Target, an HTH MarR-type domain-containing protein from Secundilactobacillus: MLTTAQLAGMRRFDRNYTYRLGLLAKHVFDTNLSWPEARVLMLIAETAPTSPKTVAAGLALDRSYTSRLINRLMAQSLLTKTPSAEDSRAVILELTTTGKQLNDTLNQLSDQQLRQLLDPLSPEEQQQVFDAIETLNRLLLP

Starting binder, a nanobody (VHH): DVQLQASGGGSVQAGGSLRLSCVASQNIFYGTPLGWYRQVPGSQRERVALIVGGFIEYAGSVEGRFTISRDNAKNSIYLQMNNLKPEDSAVYYCRASESYSYWGQGTQVTVSS

Here is the predicted structure of the unmutated complex.
Amino acid sequence: MLTTAQLAGMRRFDRNYTYRLGLLAKHVFDTNLSWPEARVLMLIAETAPTSPKTVAAGLALDRSYTSRLINRLMAQSLLTKTPSAEDSRAVILELTTTGKQLNDTLNQLSDQQLRQLLDPLSPEEQQQVFDAIETLNRLLLP
Amino acid sequence: DVQLQASGGGSVQAGGSLRLSCVASQNIFYGTPLGWYRQVPGSQRERVALIVGGFIEYAGSVEGRFTISRDNAKNSIYLQMNNLKPEDSAVYYCRASESYSYWGQGTQVTVSS
Repeated sequence: MLTTAQLAGMRRFDRNYTYRLGLLAKHVFDTNLSWPEARVLMLIAETAPTSPKTVAAGLALDRSYTSRLINRLMAQSLLTKTPSAEDSRAVILELTTTGKQLNDTLNQLSDQQLRQLLDPLSPEEQQQVFDAIETLNRLLLP
Repeated sequence: DVQLQASGGGSVQAGGSLRLSCVASQNIFYGTPLGWYRQVPGSQRERVALIVGGFIEYAGSVEGRFTISRDNAKNSIYLQMNNLKPEDSAVYYCRASESYSYWGQGTQVTVSS
């Protein structure tokens, strides 16, 4: 049976880790993107050619909200929207060259953040972190 | 470097079924968009199925006949292919989409008339 202390410990981790990742910041790192915009850009980079439906579902976001995020990214020339060959009422999303470059920059900045967290640790301590992440992925994020 | 191994291909008559498997050498599938692709010599790879989060998407040409699934405990994804047609003949690949694009080794599917 779960205890009050166990639940409180997990809540403290959730709050502290999301803070440490900078998720409360208005913008992602030193870019002009909000976190939802960055997540949309990243998912499109990973799944292009893709659709607004797939993006919304993949991020568990509302369809109307997702459409607004996509439009903001289009206004910044980061992605394109073209009609689907299979269904002319559907659209296909892809990143522009600028969008791909920004996505690469976001990945590099994320790697820098991870190095700042992990490099002070010994190799054994780093392995403990990776083992814990594997356990969490296996048990909580199947 | 994570290696992806696709297997389960073979020869089958039109109307038959095959099940493809793809296993990763390490646990990298959590939260990663996962897909099956196919390629006929001289053509670009075509995505036939995608899992992203809890959402599943199929190419129109295979919808209703193919089913993608995953078993994170086994570091595996699967493609169940039913009612196969000669045009489904191709080398099939699996992919885990993340910062360092991971491709599976291909497995040949041949569907005879």

The site is mostly helical. It takes in the target's stretch from L43 to A60, its N107, Q108 and D111, and the end of its sequence from E134 onward. The nanobody's CDR1 meets that end and also the target's E46 and T47. CDR2 lies against the first stretch, CDR3 touches the target's E46, and framework R47 hydrogen-bonds to the backbone of the target's T47 and P49. Residues are numbered sequentially along each chain, not by an antibody scheme. All structures and binding effects here are computed, and none has been measured.

What does S99Y do in CDR3, where the serine has no steady contact with the target?

Result: The mutation is predicted to be tolerated, and the starting design remains the running best. Y99 packs against the target's N107, S110 and D111, hydrogen-bonding to D111 and the N107 backbone. These gains may be offset by losses elsewhere, including the binder's N27 hydrogen bond to the target's E134.

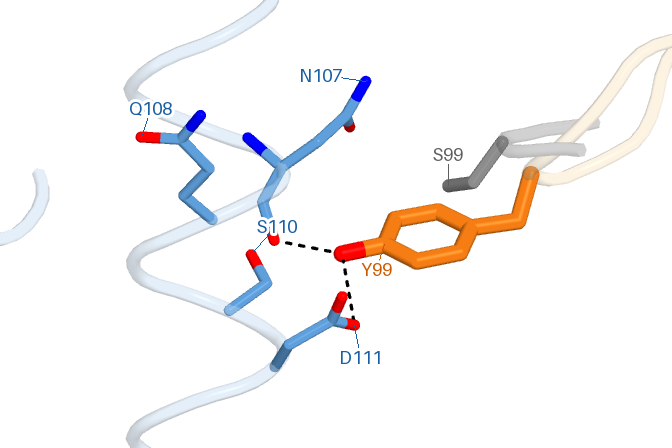
S99Y near the target's N107, S110 and D111, with the old side chain gray, the new one orange and target residues blue. Throughout, dashed lines are the polar contacts of just the one model drawn; the text counts only contacts that most of the models share.

How do N27D, P33Y and E57L fare together? In CDR1, N27 hydrogen-bonds to the target's E134 and P33 rests on its E46 and T47. In CDR2, E57 hydrogen-bonds to its T54.

Result: The variant underperforms badly in silico and has no reliable pose. An acid facing E134, a bulky ring replacing proline or a lost hydrogen bond could each contribute.

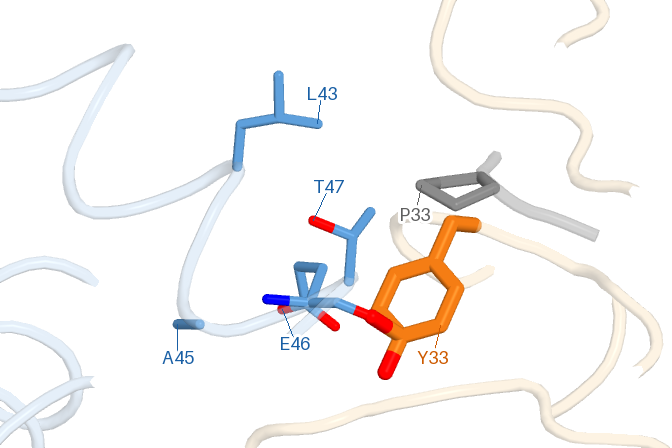
P33Y with the target's L43, E46 and T47.

What follows from Y30W, L50V and F55L? Y30 in CDR1 lies on the target's N137, L141 and P142. In CDR2, L50 touches its T47, and F55 its T54 and A57.

Result: This is a far poorer predicted binder, with no dependable placement on the target. All three side chains stay hydrophobic, so shape may be the problem, but no one mutation can be blamed.

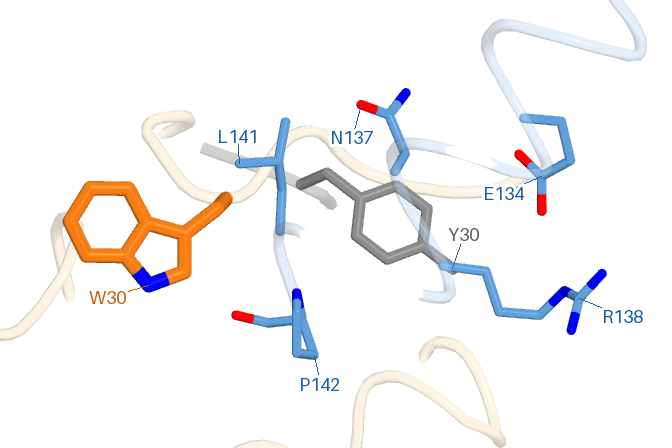
Y30W, laid onto the earlier pose, with the target's N137, L141 and P142.

What about L50I, V52D and S99T? L50 contacts the target's T47, V52 in CDR2 sits against its L43 and G58, and S99 has no steady partner.

Result: Together they are predicted to impair binding severely, and the pose becomes uncertain. Burying aspartate against a nonpolar patch is a plausible cause, though it is not tested alone.

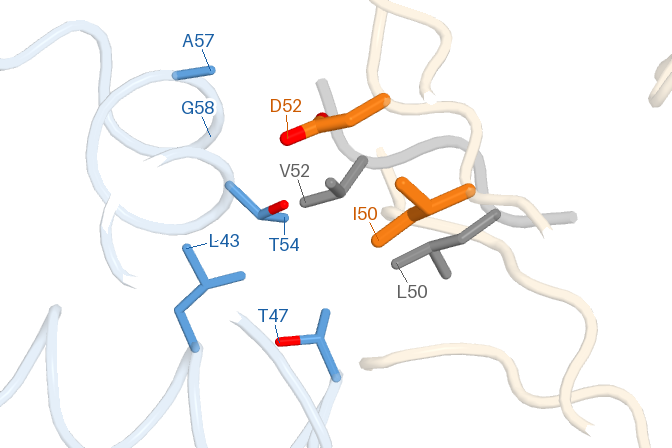
V52D and L50I with the target's L43, T47 and G58.

How does the binder respond to V52M, E57L and E98S? V52 packs against the target's L43 and G58, E57 hydrogen-bonds to its T54, and E98 in CDR3 grazes its E46.

Result: The set is predicted to be highly damaging, leaving no trustworthy pose. Methionine may be too long for the valine's space, and leucine cannot make the glutamate's hydrogen bond.

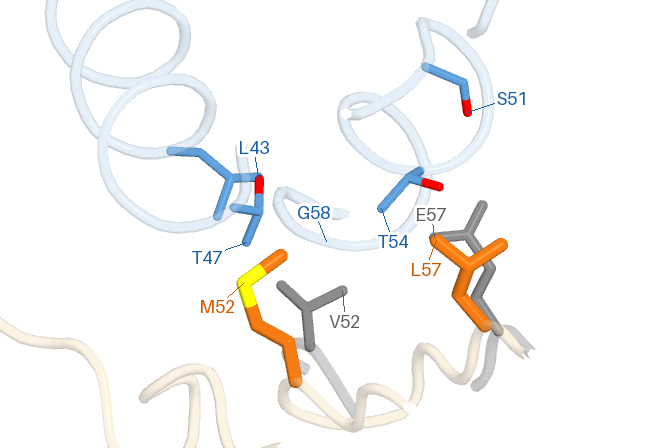
V52M and E57L, laid onto the earlier pose, with the target's L43, T54 and G58.

What happens with Y30P alone, which replaces the ring lying on the target's N137, L141 and P142?

Result: Predicted binding is about the same, and the mutation is not kept. Proline still reaches the target's N137 and P142, suggesting that the aromatic ring is dispensable. The binder's R95 gains a hydrogen bond to the target's A48 backbone, while its N27 loses one and its framework E46 nears the target's like-charged E86.

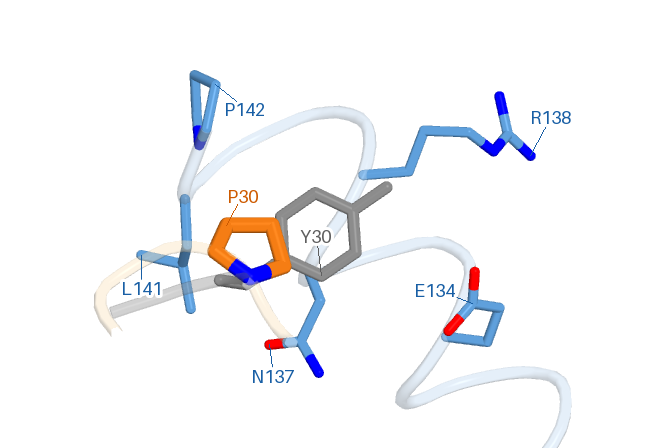
Y30P with the target's N137, L141 and P142.

What is the effect of F55H, where phenylalanine covers the target's T54 and A57?

Result: The variant outperforms the starting design in silico and becomes the running best. H55 keeps the contact with A57, and the binder's E57 now packs against the target's T54 as well. A smaller, more polar ring may suit a surface bordered by lysine and threonine.

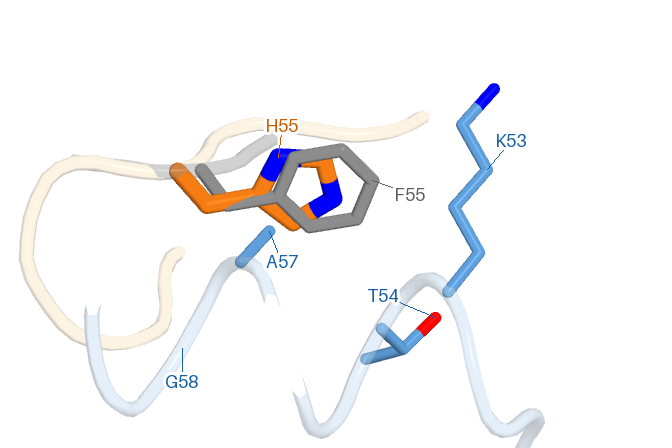
F55H with the target's K53, T54 and A57.

What does S97A do in CDR3, where the serine now only brushes the target's E46?

Result: It is predicted to be advantageous and joins F55H in the running best. A97 packs against E46, and the binder's S99 reaches the target's N107. A methyl group probably fits here more easily than a hydroxyl with no hydrogen bond to the target.

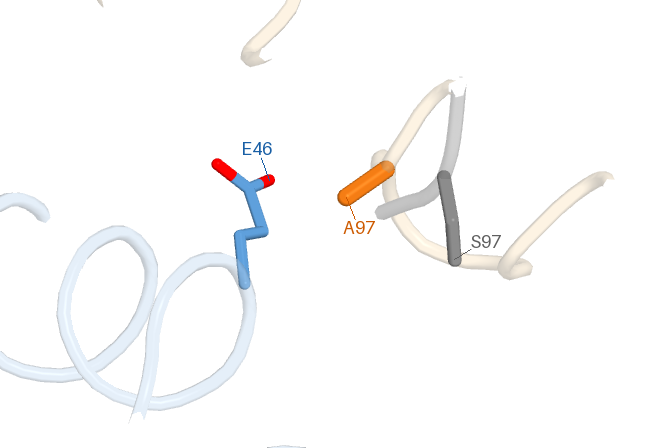
S97A with the target's E46.

How does Y30D fare, with the tyrosine now touching the target's N137, R138, L141 and P142?

Result: It is predicted to impair binding and is dropped. D30 barely reaches P142, and the binder's N27 loses hold of the target's E134. Since proline is tolerated here, the negative charge beside a partly nonpolar patch may matter more than the missing ring.

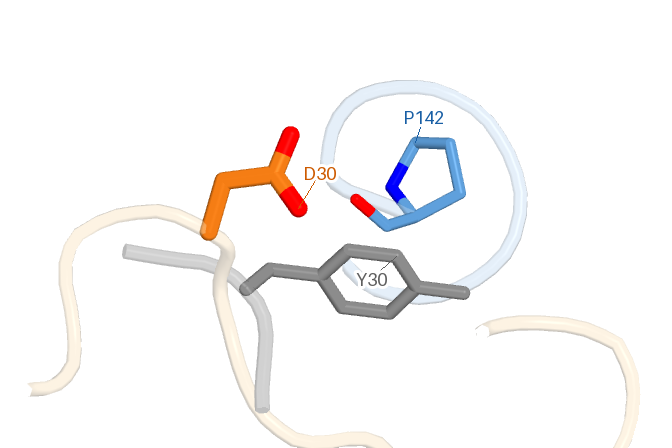
Y30D, with the old binder laid onto the new pose, near the target's P142.

What comes of V52P, at the valine seated against the target's L43 and G58?

Result: This single mutation yields a much poorer predicted binder with no reliable pose. Proline removes a backbone NH and restricts the chain, so it may distort CDR2 as well as disturb the valine's fit.

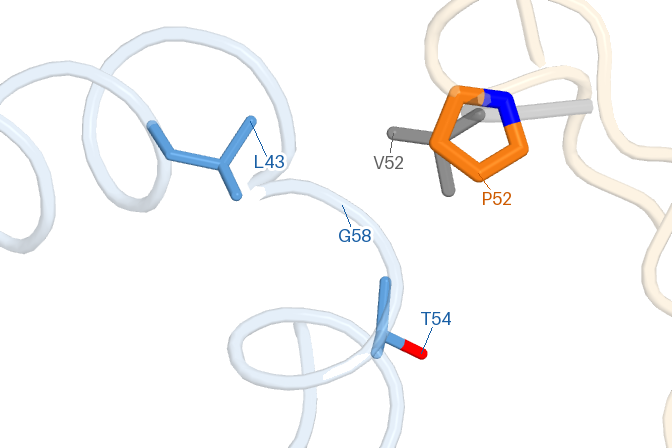
V52P with the target's L43, T54 and G58.

What if CDR1 takes N27E, Y30E and P33S? N27 hydrogen-bonds to the target's E134, Y30 covers its N137, R138, L141 and P142, and P33 meets its E46 and T47.

Result: The variant underperforms by a wide margin in silico. E30 hydrogen-bonds to N137, but E27 has no steady contact and S33 only skims E46 and T47. Two new acids near the target's E134 and weaker packing at position 33 may share the blame.

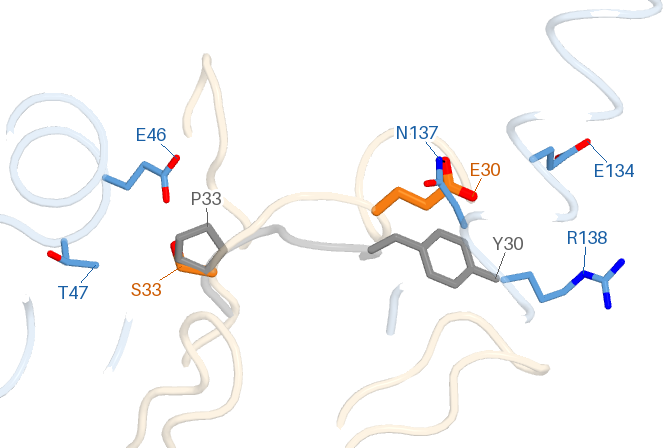
Y30E and P33S, with the old binder laid onto the new pose, near the target's E46, T47 and N137.

How does Y30V compare with the tyrosine lying across the target's N137, R138, L141 and P142?

Result: Valine is predicted to be tolerated, but is not adopted. It only grazes L141 and P142, and the binder's N27 lets go of the target's E134. Similar losses accompany Y30D, which points again to the aspartate's charge as the likely liability.

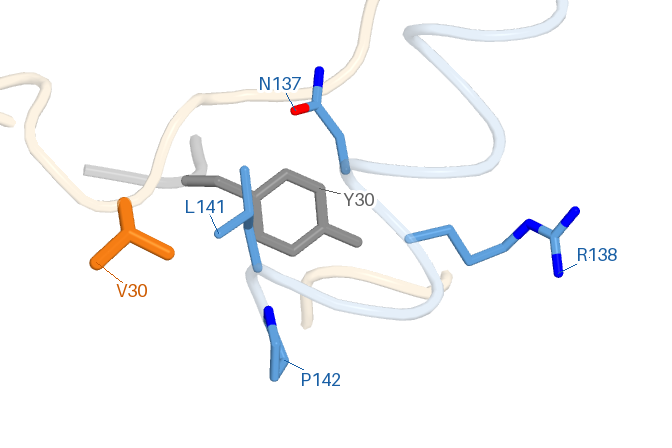
Y30V with the target's N137, L141 and P142.

What do G53R, G54D and S99G do together? Neither CDR2 glycine has a steady target contact, while S99 now touches and hydrogen-bonds to the target's N107.

Result: They are predicted to improve binding, and all three enter the running best. R53 packs against the target's G58, D54 finds no steady partner, and the G99 backbone hydrogen-bonds to the target's E46 and N107. The binder's H55 gains a hydrogen bond to the target's T54 and its Y100 packs on the target's N107, while CDR1 loses contacts. Glycine may let CDR3 settle closer, but the credit cannot be divided.

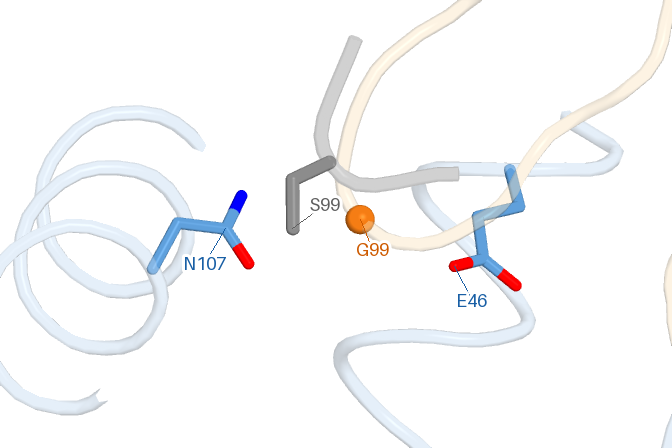
S99G with the target's E46 and N107.

What does Y30N change, now that the tyrosine only brushes the target's P142?

Result: The variant is neither a better nor a poorer predicted binder, and is not kept. Asparagine makes the same faint contact. It resembles aspartate without the charge, which fits the earlier inference, although the surrounding design has changed.

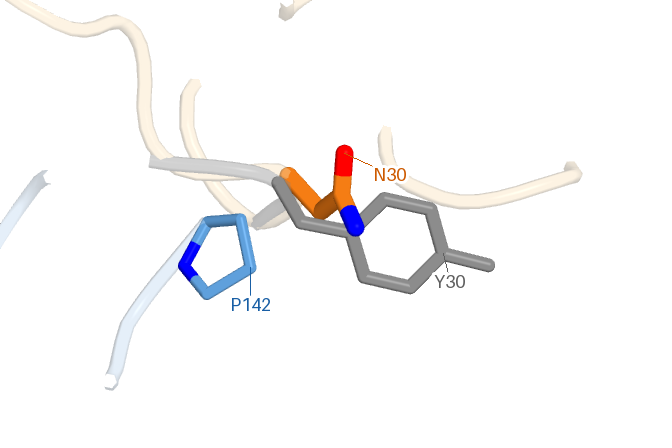
Y30N with the target's P142.

What about E98N, at a glutamate that grazes the target's E46?

Result: The variant performs about level in silico, so E98 stays. N98 touches E46 just as lightly, and removing the like charge brings no evident benefit. The binder's N27 regains its hydrogen bond to the target's E134, while its H55 loses the one to the target's T54.

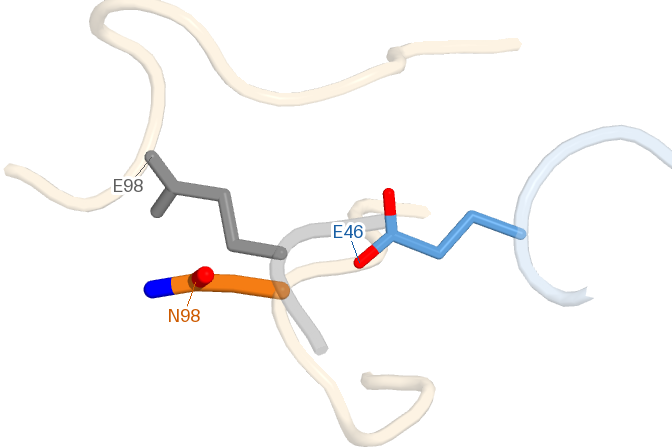
E98N with the target's E46.

How does N27Y fare, with the asparagine now resting on the target's R138?

Result: It is predicted to be tolerated, and the running best stands. Y27 packs against the target's N137, R138 and P142 and hydrogen-bonds to its L141 backbone. The contacts do not explain why this brings no gain.

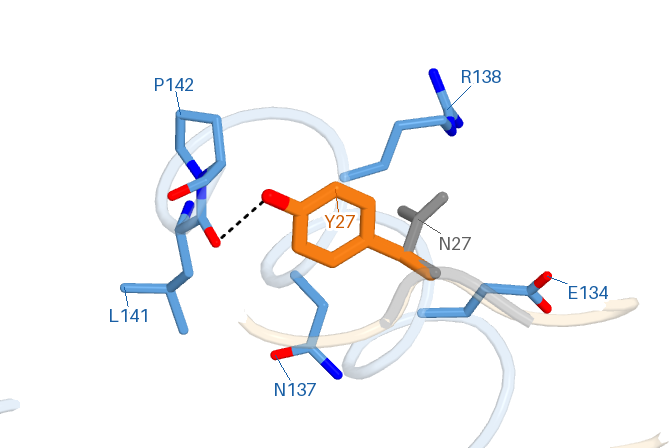
N27Y with the target's N137, R138, L141 and P142.

The overall best carries G53R, G54D, F55H, S97A and S99G. It is a far better predicted binder than the starting design, and its interface is modelled with confidence.

Final sequence: DVQLQASGGGSVQAGGSLRLSCVASQNIFYGTPLGWYRQVPGSQRERVALIVRDHIEYAGSVEGRFTISRDNAKNSIYLQMNNLKPEDSAVYYCRAAEGYSYWGQGTQVTVSS

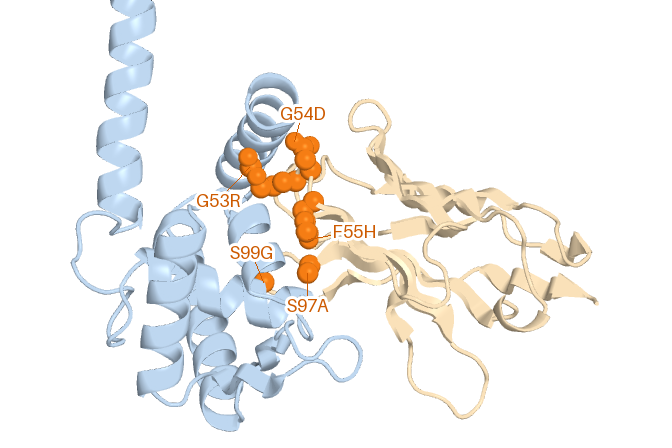
The final complex, with the target pale blue, the binder pale orange and side chains that differ from the start as orange spheres.

For this target, the predictions favor an interface carried by CDR2 and CDR3 over the stretch from the target's L43 to G58, extending to its N107 and D111. The clearest preferences are histidine at binder position 55, against the target's K53, T54 and A57, alanine at 97, against its E46, and valine retained at 52, beside its G58. Glycine at 99, whose backbone bonds to the target's E46 and N107, is favored as part of a set with R53 and D54.

The binder's P33 and L50 supply nonpolar packing on the target's T47, and its E57 hydrogen-bonds to the target's T54, though these three are only ever changed in combinations. Its R47 and R95 bond to the target's backbone, and its Y100 to the target's D111.

Binder position 30 accepts varied uncharged side chains, and extra contacts from tyrosine at 27 or 99 bring no predicted gain. The predictions argue against proline at 52 and aspartate at 30 and, less directly, against other acids in CDR1 and against charge or extra length at 52.